# An antibody Fv against a phage anti-repressor protein

The binder covers a largely helical surface of a phage anti-repressor protein, where aromatic and aliphatic side chains lie between acidic residues and short loops. All structures and outcomes described here come from modelling, and none has been checked by experiment.

Target sequence: MENQLMFNFEGESVRTVVKDNQTYFVGNEVAKILGYSNYRNAINNHAEDEDKLRTQIRYAGQLRNVTLINESGLYSLIFSSKLE

Starting Fv: VH: DVQLQESGPSLVKPSQTLSLTCSVTGDSISNPQYSWIRKFPGNRLEYMGFVLYNGVTKYNPSLKSRISITRDTSKNQYYLDLNSVTTEDTATYYCANLNGEYWGQGTLVTVSA VL: DIVLTQSPATLSVTPGNSVSLSCRASQSVRKHLHWYQQKSHESPRLLIKYASTLASGIPSRFSGSGSGTDFTLSINSVETEDFGMYFCQQLGSGPVTFGGGTKLEIK

Here is the predicted structure of the unmutated complex.
Amino acid sequence: MENQLMFNFEGESVRTVVKDNQTYFVGNEVAKILGYSNYRNAINNHAEDEDKLRTQIRYAGQLRNVTLINESGLYSLIFSSKLE
Amino acid sequence: DVQLQESGPSLVKPSQTLSLTCSVTGDSISNPQYSWIRKFPGNRLEYMGFVLYNGVTKYNPSLKSRISITRDTSKNQYYLDLNSVTTEDTATYYCANLNGEYWGQGTLVTVSA
Amino acid sequence: DIVLTQSPATLSVTPGNSVSLSCRASQSVRKHLHWYQQKSHESPRLLIKYASTLASGIPSRFSGSGSGTDFTLSINSVETEDFGMYFCQQLGSGPVTFGGGTKLEIK
């Protein structure tokens, strides 16, 4: 698995992973920070398949299945957000 | 409604830092996420970057280390700094909310010796 | 960067006639494409969001269509206040980019 890196913004963190020289973000963490109520649906509805990568990362010592999104997927979630 | 207004100098000398302020006012500001966009002579638009409600910024790679977007949320003010300007940075500068529904009136900044 | 190519560069039309403006993306942006109008000495005005959704307060004579790489802005029965510049903007892939614009002018 790729190494995890933390992406920080003002007291909040989103895990990042570098794979094949491309930076990925943990999609659920991005969706949570952007205020989406259903993280899975947000990612499925707004990120293209080629912007996504299903993998495992370590949470509290346990491997968890996650969906990673690349920078293009991040932009799709950001600009689809309706935090009114 | 939400209103945005850009302010700052209209003339900047080459190699200096261009600094602008976007002041945001209105009845209720529930989604404080803003962008800076500029329009060059000849009607070319360039998206410079944005700041999210939690302070995360993203910048156009073409501007890399020259751009900084900061904020003072207690004043609802959002700041653009563009370092080491050249005449190529002469443009009308706008701030807008992230979704593009509200734009400031724009401010022309001329970079000239 | 995703390049948006708008055509034609200039479109001359007699008021009352209908027109279509084209925006072509260098790669798919799905439906993450907005259309803006900008009149001389004014700020851009959002017309269409997400390829086909009419923005608040925009007359129904404006409509948008397309997805992926080919997008169209249509204006049915052009009115004199519609003359000006029209820009497309993609926001489905970073960095956000704009098209070069189409100038709509009186014939």

Numbering is sequential along each chain. Binder residues are marked VH or VL, and unmarked residues belong to the target. Each variant is compared with the template, the best design up to that point.

## CDR-H2 and the surface around Phe9

The first variant changes VH glycine 55 to serine, at a position with no steady target contact. Predicted binding is essentially unchanged. The serine only grazes Glu10, while VH Asn31 loses its packing on Leu83 and VH Tyr53 its packing on Ile33. The glycine stays.

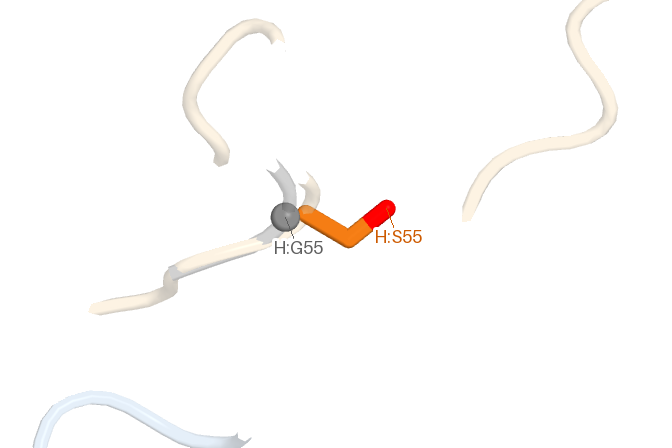
VH glycine 55 to serine, with the old binder laid onto the new pose and no target residue near enough to draw; close-ups show old side chains in gray, new ones in orange and target residues in blue. In every panel, a dashed line is a polar contact in that particular model; the text follows the consensus of the predictions, so the two can differ.

VH leucine 52 to phenylalanine is paired with VH valine 56 to glutamine. The leucine packs on Ile78, the valine on Phe7 and Phe9. This variant is predicted to bind worse and is set aside, with no reliable pose. Either added bulk or a polar amide beside aromatic rings could be responsible.

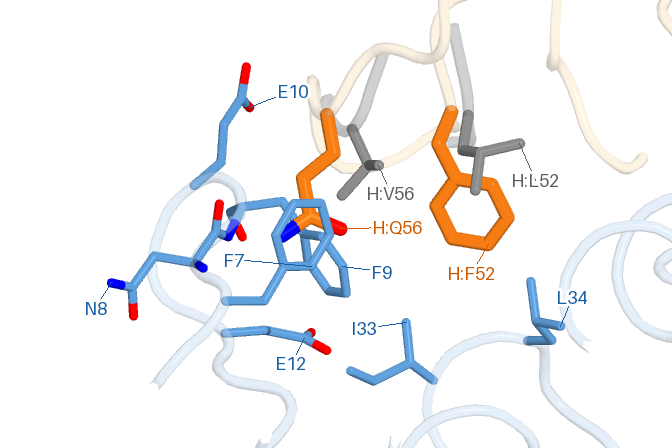
VH leucine 52 to phenylalanine and valine 56 to glutamine, laid onto the earlier pose near Phe7, Phe9 and Ile33.

## The CDR3 loops and neighbouring CDR-L1

Next come VH asparagine 99 to histidine and VL glycine 92 to phenylalanine. The asparagine brushes Glu84, and the glycine lies loosely against Ser72, Tyr75 and Ser76. The pair is predicted to bind better and enters the template.

VL Phe92 packs on Ser72, while VH His99 lightly touches Phe79 and Lys82. The pose shifts: VH Tyr53 moves its hydrogen bond from the backbone of Ile33 to that of Gly35, the VL Gly94 backbone bonds to Glu71, and VH Lys58 loses its salt bridge to Glu71. The phenyl ring may fill vacant space, but neither replacement can be credited alone.

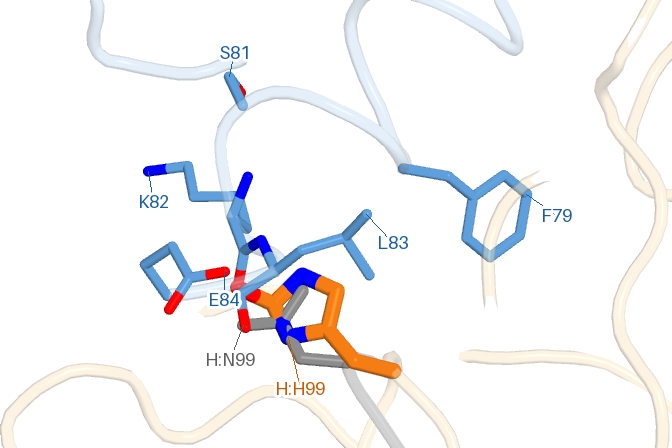
VH asparagine 99 to histidine, with Phe79, Lys82 and Glu84.

VL histidine 32 to lysine alters a hydrogen-bond partner of Glu48. Modelled binding stays about level, and the histidine is retained. The lysine forms a salt bridge with Glu48 and a hydrogen bond to Ser76, perhaps offset by lost packing between VH Phe50 and Phe79.

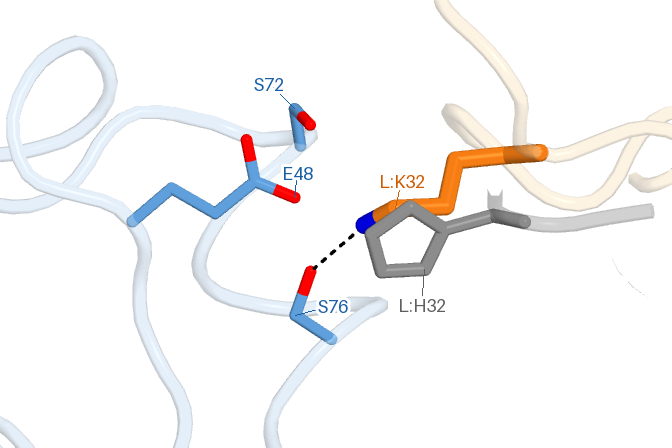
VL histidine 32 to lysine, with Glu48, Ser72 and Ser76.

VH glutamate 101 to tryptophan concerns a residue with no persistent target contact. The prediction hardly moves, so the template stands. Although VH Asn97 gains a hydrogen bond to Glu84, the tryptophan also finds no steady partner, probably leaving its large surface unused.

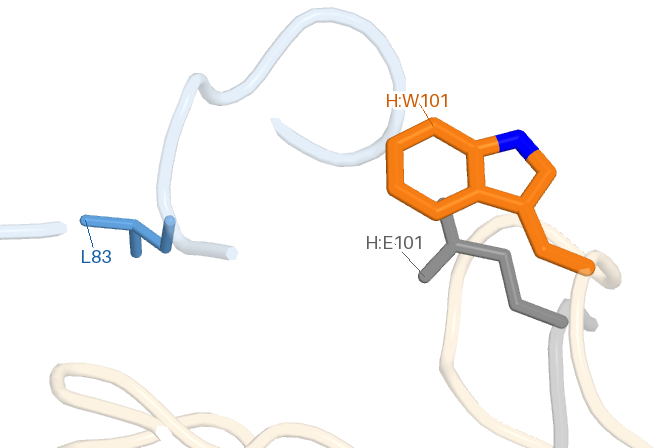
VH glutamate 101 to tryptophan, with Leu83.

VL glycine 94 to arginine changes a residue that bonds to Glu71 through its backbone. The variant is predicted to bind far worse, has no dependable pose and is dropped. A positive charge might seem suited to Glu71, but so long a side chain may not fit.

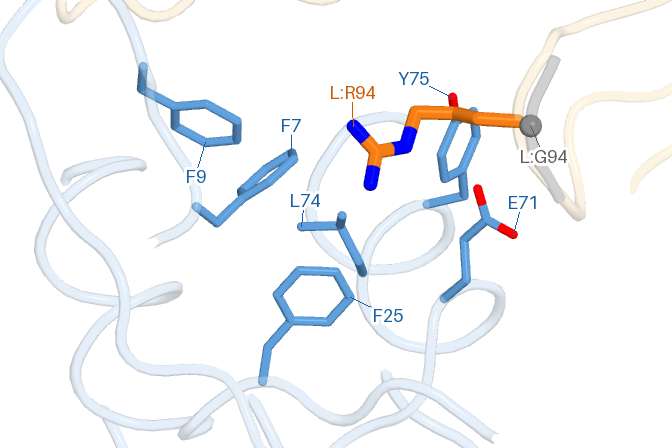
VL glycine 94 to arginine, laid onto the earlier pose near Phe7, Phe9, Glu71 and Tyr75.

## The acidic patch around Glu48 and the rim of the site

VH tyrosine 53 to arginine accompanies VL arginine 30 to histidine. The tyrosine packs on Leu34 and Gly35 and bonds to the latter's backbone; VL Arg30 forms salt bridges with Glu48, Glu50 and Asp51. Predicted binding is similar, and neither replacement is kept.

VH Arg53 packs on Leu83, while VL His30 packs on Glu48 and Glu50 and hydrogen-bonds to Glu50. New contacts elsewhere, including VH Leu52 on Ile78 and VL Phe92 on Asp51, may compensate for the lost salt bridges.

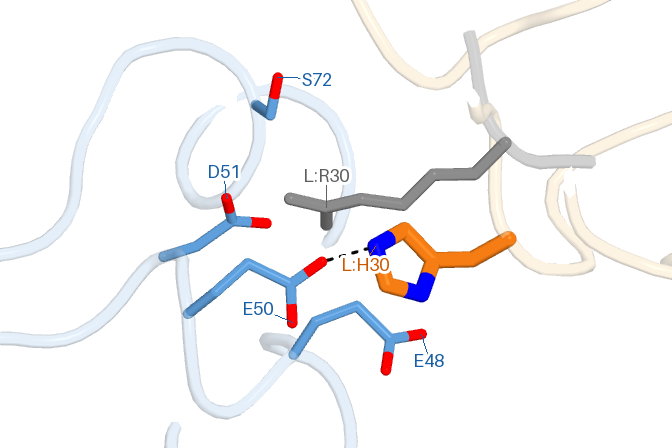
VL arginine 30 to histidine, with Glu48, Glu50 and Asp51.

VL arginine 30 to valine removes the same salt-bridging side chain, alongside VL tyrosine 50 to leucine, where the tyrosine skims Phe79 and Ser80. Binding is predicted to be worse, and the variant, whose placement is uncertain, is discarded. Unlike histidine, valine offers the acidic patch no side-chain hydrogen bond, though losing the tyrosine may matter as much.

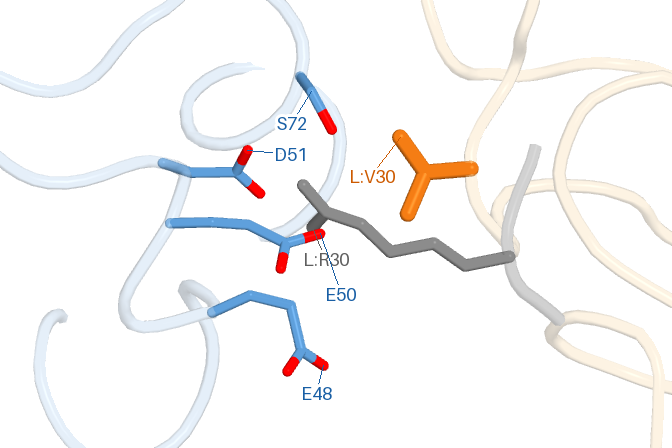
VL arginine 30 to valine, with Glu48, Glu50 and Asp51.

## The hydrophobic patch around Phe79

VH histidine 99 to asparagine restores the starting residue, and is combined with VL leucine 91 to phenylalanine. The histidine lightly touches Phe79 and Lys82; the leucine packs on Phe79. The combination is predicted to bind worse and is not adopted. VL Phe91 still packs on Phe79 and VH Asn99 grazes Phe79 and Ser81, but VL Arg30 loses its salt bridge to Glu48. These contacts do not reveal which replacement is responsible.

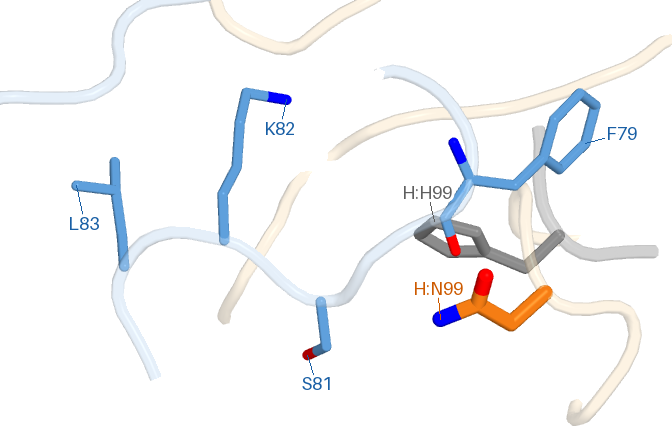
VH histidine 99 to asparagine, with Phe79, Ser81 and Lys82.

VH phenylalanine 50 to methionine replaces a ring that rests on Ile78 and Phe79. Alone, this change is predicted to worsen binding, and no convincing pose emerges. Methionine is also hydrophobic, so the ring's flat, rigid shape probably matters. The phenylalanine remains.

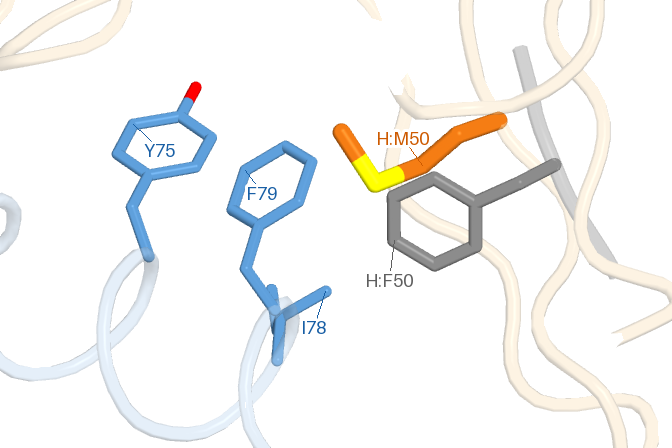
VH phenylalanine 50 to methionine, with Tyr75, Ile78 and Phe79.

VL leucine 91 to valine and VL valine 96 to alanine shorten side chains that both pack on Phe79, the valine also on Tyr75. Far worse binding is predicted, without a reliable pose, and both are rejected. Together they probably leave the target's aromatic rings poorly covered.

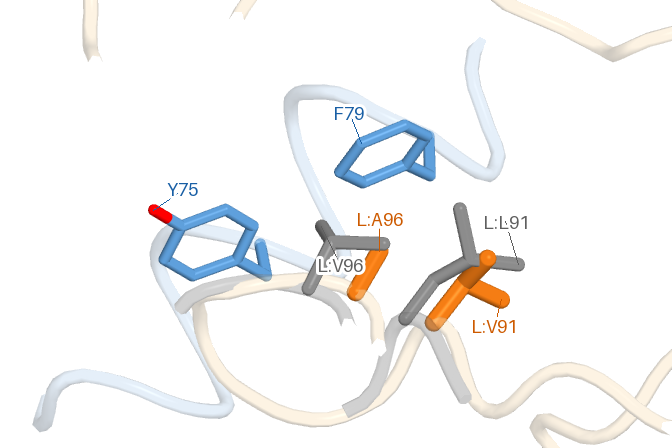
VL leucine 91 to valine and valine 96 to alanine, with Tyr75 and Phe79.

## The loops near Glu71 and Phe9

VL glycine 94 to aspartate returns to the backbone contact with Glu71. Predicted binding is comparable, and the glycine stays. The aspartate preserves that bond and both packs on and hydrogen-bonds to Tyr75, while VH Lys58 loses its packing there. Repulsion from Glu71 may also offset the gains. Tolerance of aspartate but not arginine suggests that fit outweighs charge here.

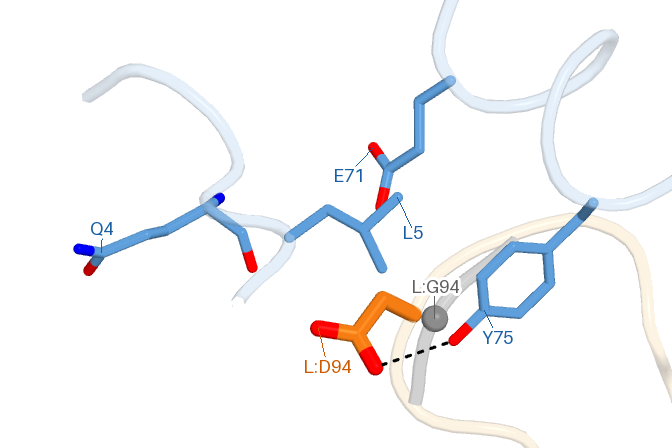
VL glycine 94 to aspartate, with Glu71 and Tyr75.

VL glycine 94 to aspartate, again beside Glu71, is now joined by VL tyrosine 50 to phenylalanine, which removes a hydroxyl from a residue skimming Phe79 and Ser80. This pair is predicted to bind worse, lacks a trustworthy pose and is left behind. Since the aspartate alone is neutral, the missing hydroxyl is the likelier cause, though the replacements could interact.

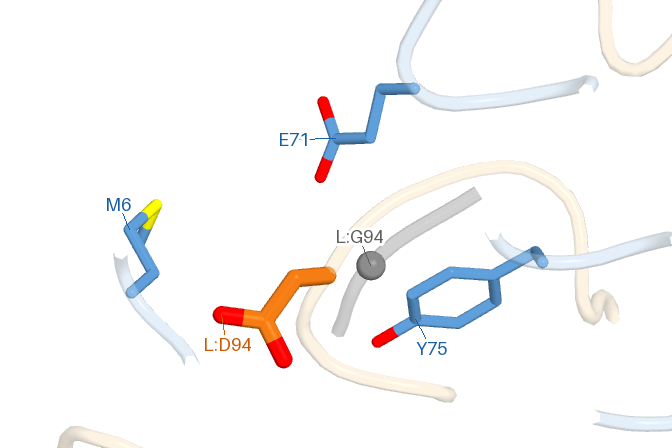
VL glycine 94 to aspartate, with Met6, Glu71 and Tyr75.

VH valine 56 to lysine is made with VH histidine 99 to methionine. In the template, the valine packs on Phe9 and Ile33, and the histidine brushes Phe79 and Lys82. The variant is predicted to bind far worse and is abandoned, its pose unresolved. Like glutamine earlier, lysine may be too long and polar for this hydrophobic spot, but neither is tested alone.

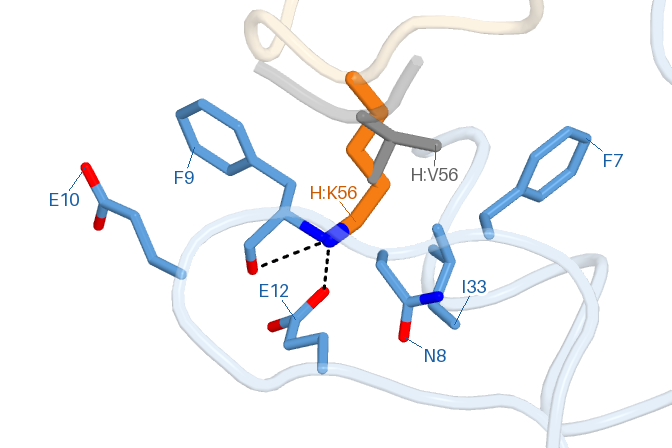
VH valine 56 to lysine, with Phe7, Phe9, Glu10 and Ile33.

VH asparagine 54 to threonine is coupled with VL serine 93 to isoleucine. The asparagine hydrogen-bonds to the Ile33 backbone, while the serine just reaches Glu71 and Tyr75. Better binding is predicted, and this variant becomes the template. VL Ile93 packs on Glu71 and Ser72, whereas VH Thr54 only grazes Phe9 and the stretch from Ile33 to Gly35. The isoleucine's added packing is a plausible but unisolated cause, and VH Tyr53 and VL Arg30 lose packing on Leu34 and Glu48, respectively.

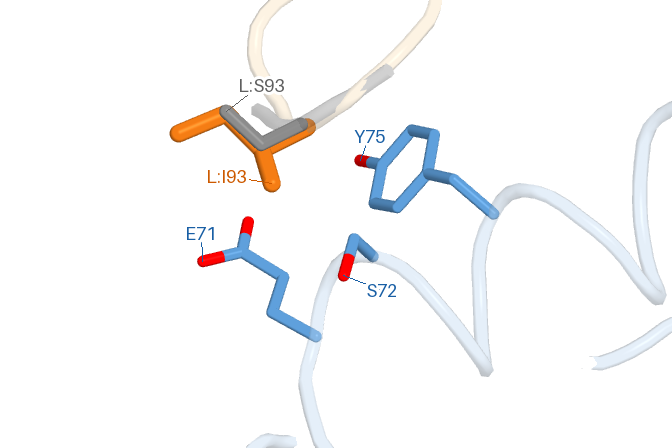
VL serine 93 to isoleucine, with Glu71, Ser72 and Tyr75.

## CDR-H1 and the loop around Lys82

VH asparagine 31 to aspartate alters a residue that packs on Leu83 and Glu84 and hydrogen-bonds to the Leu83 backbone. The variant is predicted to bind better and is carried forward. The aspartate keeps the hydrogen bond and packs on Lys82, while VH Pro32 gains packing on Leu83 and VH Gln33 bonds to the backbone and side chain of Ser81. Its negative charge may suit the nearby lysine, although no salt bridge appears.

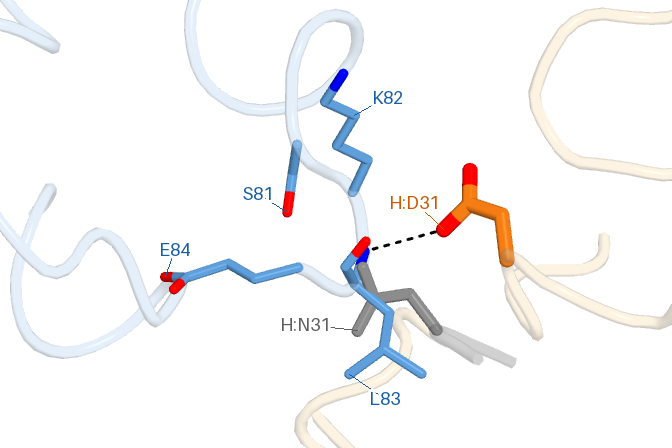
VH asparagine 31 to aspartate, with Ser81, Lys82, Leu83 and Glu84.

## What the target asks of a binder

The best design carries VH Asp31, Thr54 and His99 with VL Phe92 and Ile93. It is predicted to bind far better than the starting Fv, with a confidently modelled interface.

Final Fv: VH: DVQLQESGPSLVKPSQTLSLTCSVTGDSISDPQYSWIRKFPGNRLEYMGFVLYTGVTKYNPSLKSRISITRDTSKNQYYLDLNSVTTEDTATYYCANLHGEYWGQGTLVTVSA VL: DIVLTQSPATLSVTPGNSVSLSCRASQSVRKHLHWYQQKSHESPRLLIKYASTLASGIPSRFSGSGSGTDFTLSINSVETEDFGMYFCQQLFIGPVTFGGGTKLEIK

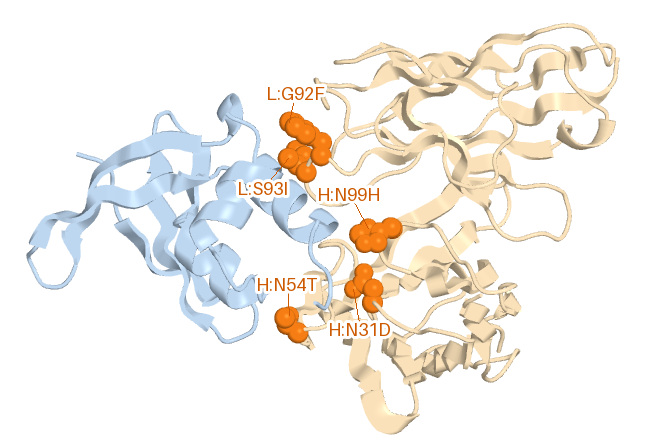
The final complex, with the target in pale blue, the binder in pale orange and side chains that differ from the start as orange spheres.

The predictions favor close hydrophobic cover of Ile78 and Phe79, with an aromatic ring at VH 50 and aliphatic side chains at VH Leu98, VL Leu91 and VL Val96. Around this core they favor a compact nonpolar residue at VH 56 against Phe9 and Ile33, and larger hydrophobic residues at VL 92 and 93 against Glu71 and Ser72, although these two were only introduced alongside other replacements.

At the edges, the favored partners are polar: aspartate at VH 31 beside Lys82 and Leu83, VH Gln33 at Ser81, VH His99 at the Phe79 backbone, and hydrogen-bond donors at VL 30 and 32 facing the acidic patch. VL Tyr50 seems worth keeping despite its light contact. The predictions argue against arginine at VL 94, methionine at VH 50 and shortening VL 91 and 96 together, and more tentatively against long polar side chains at VH 56.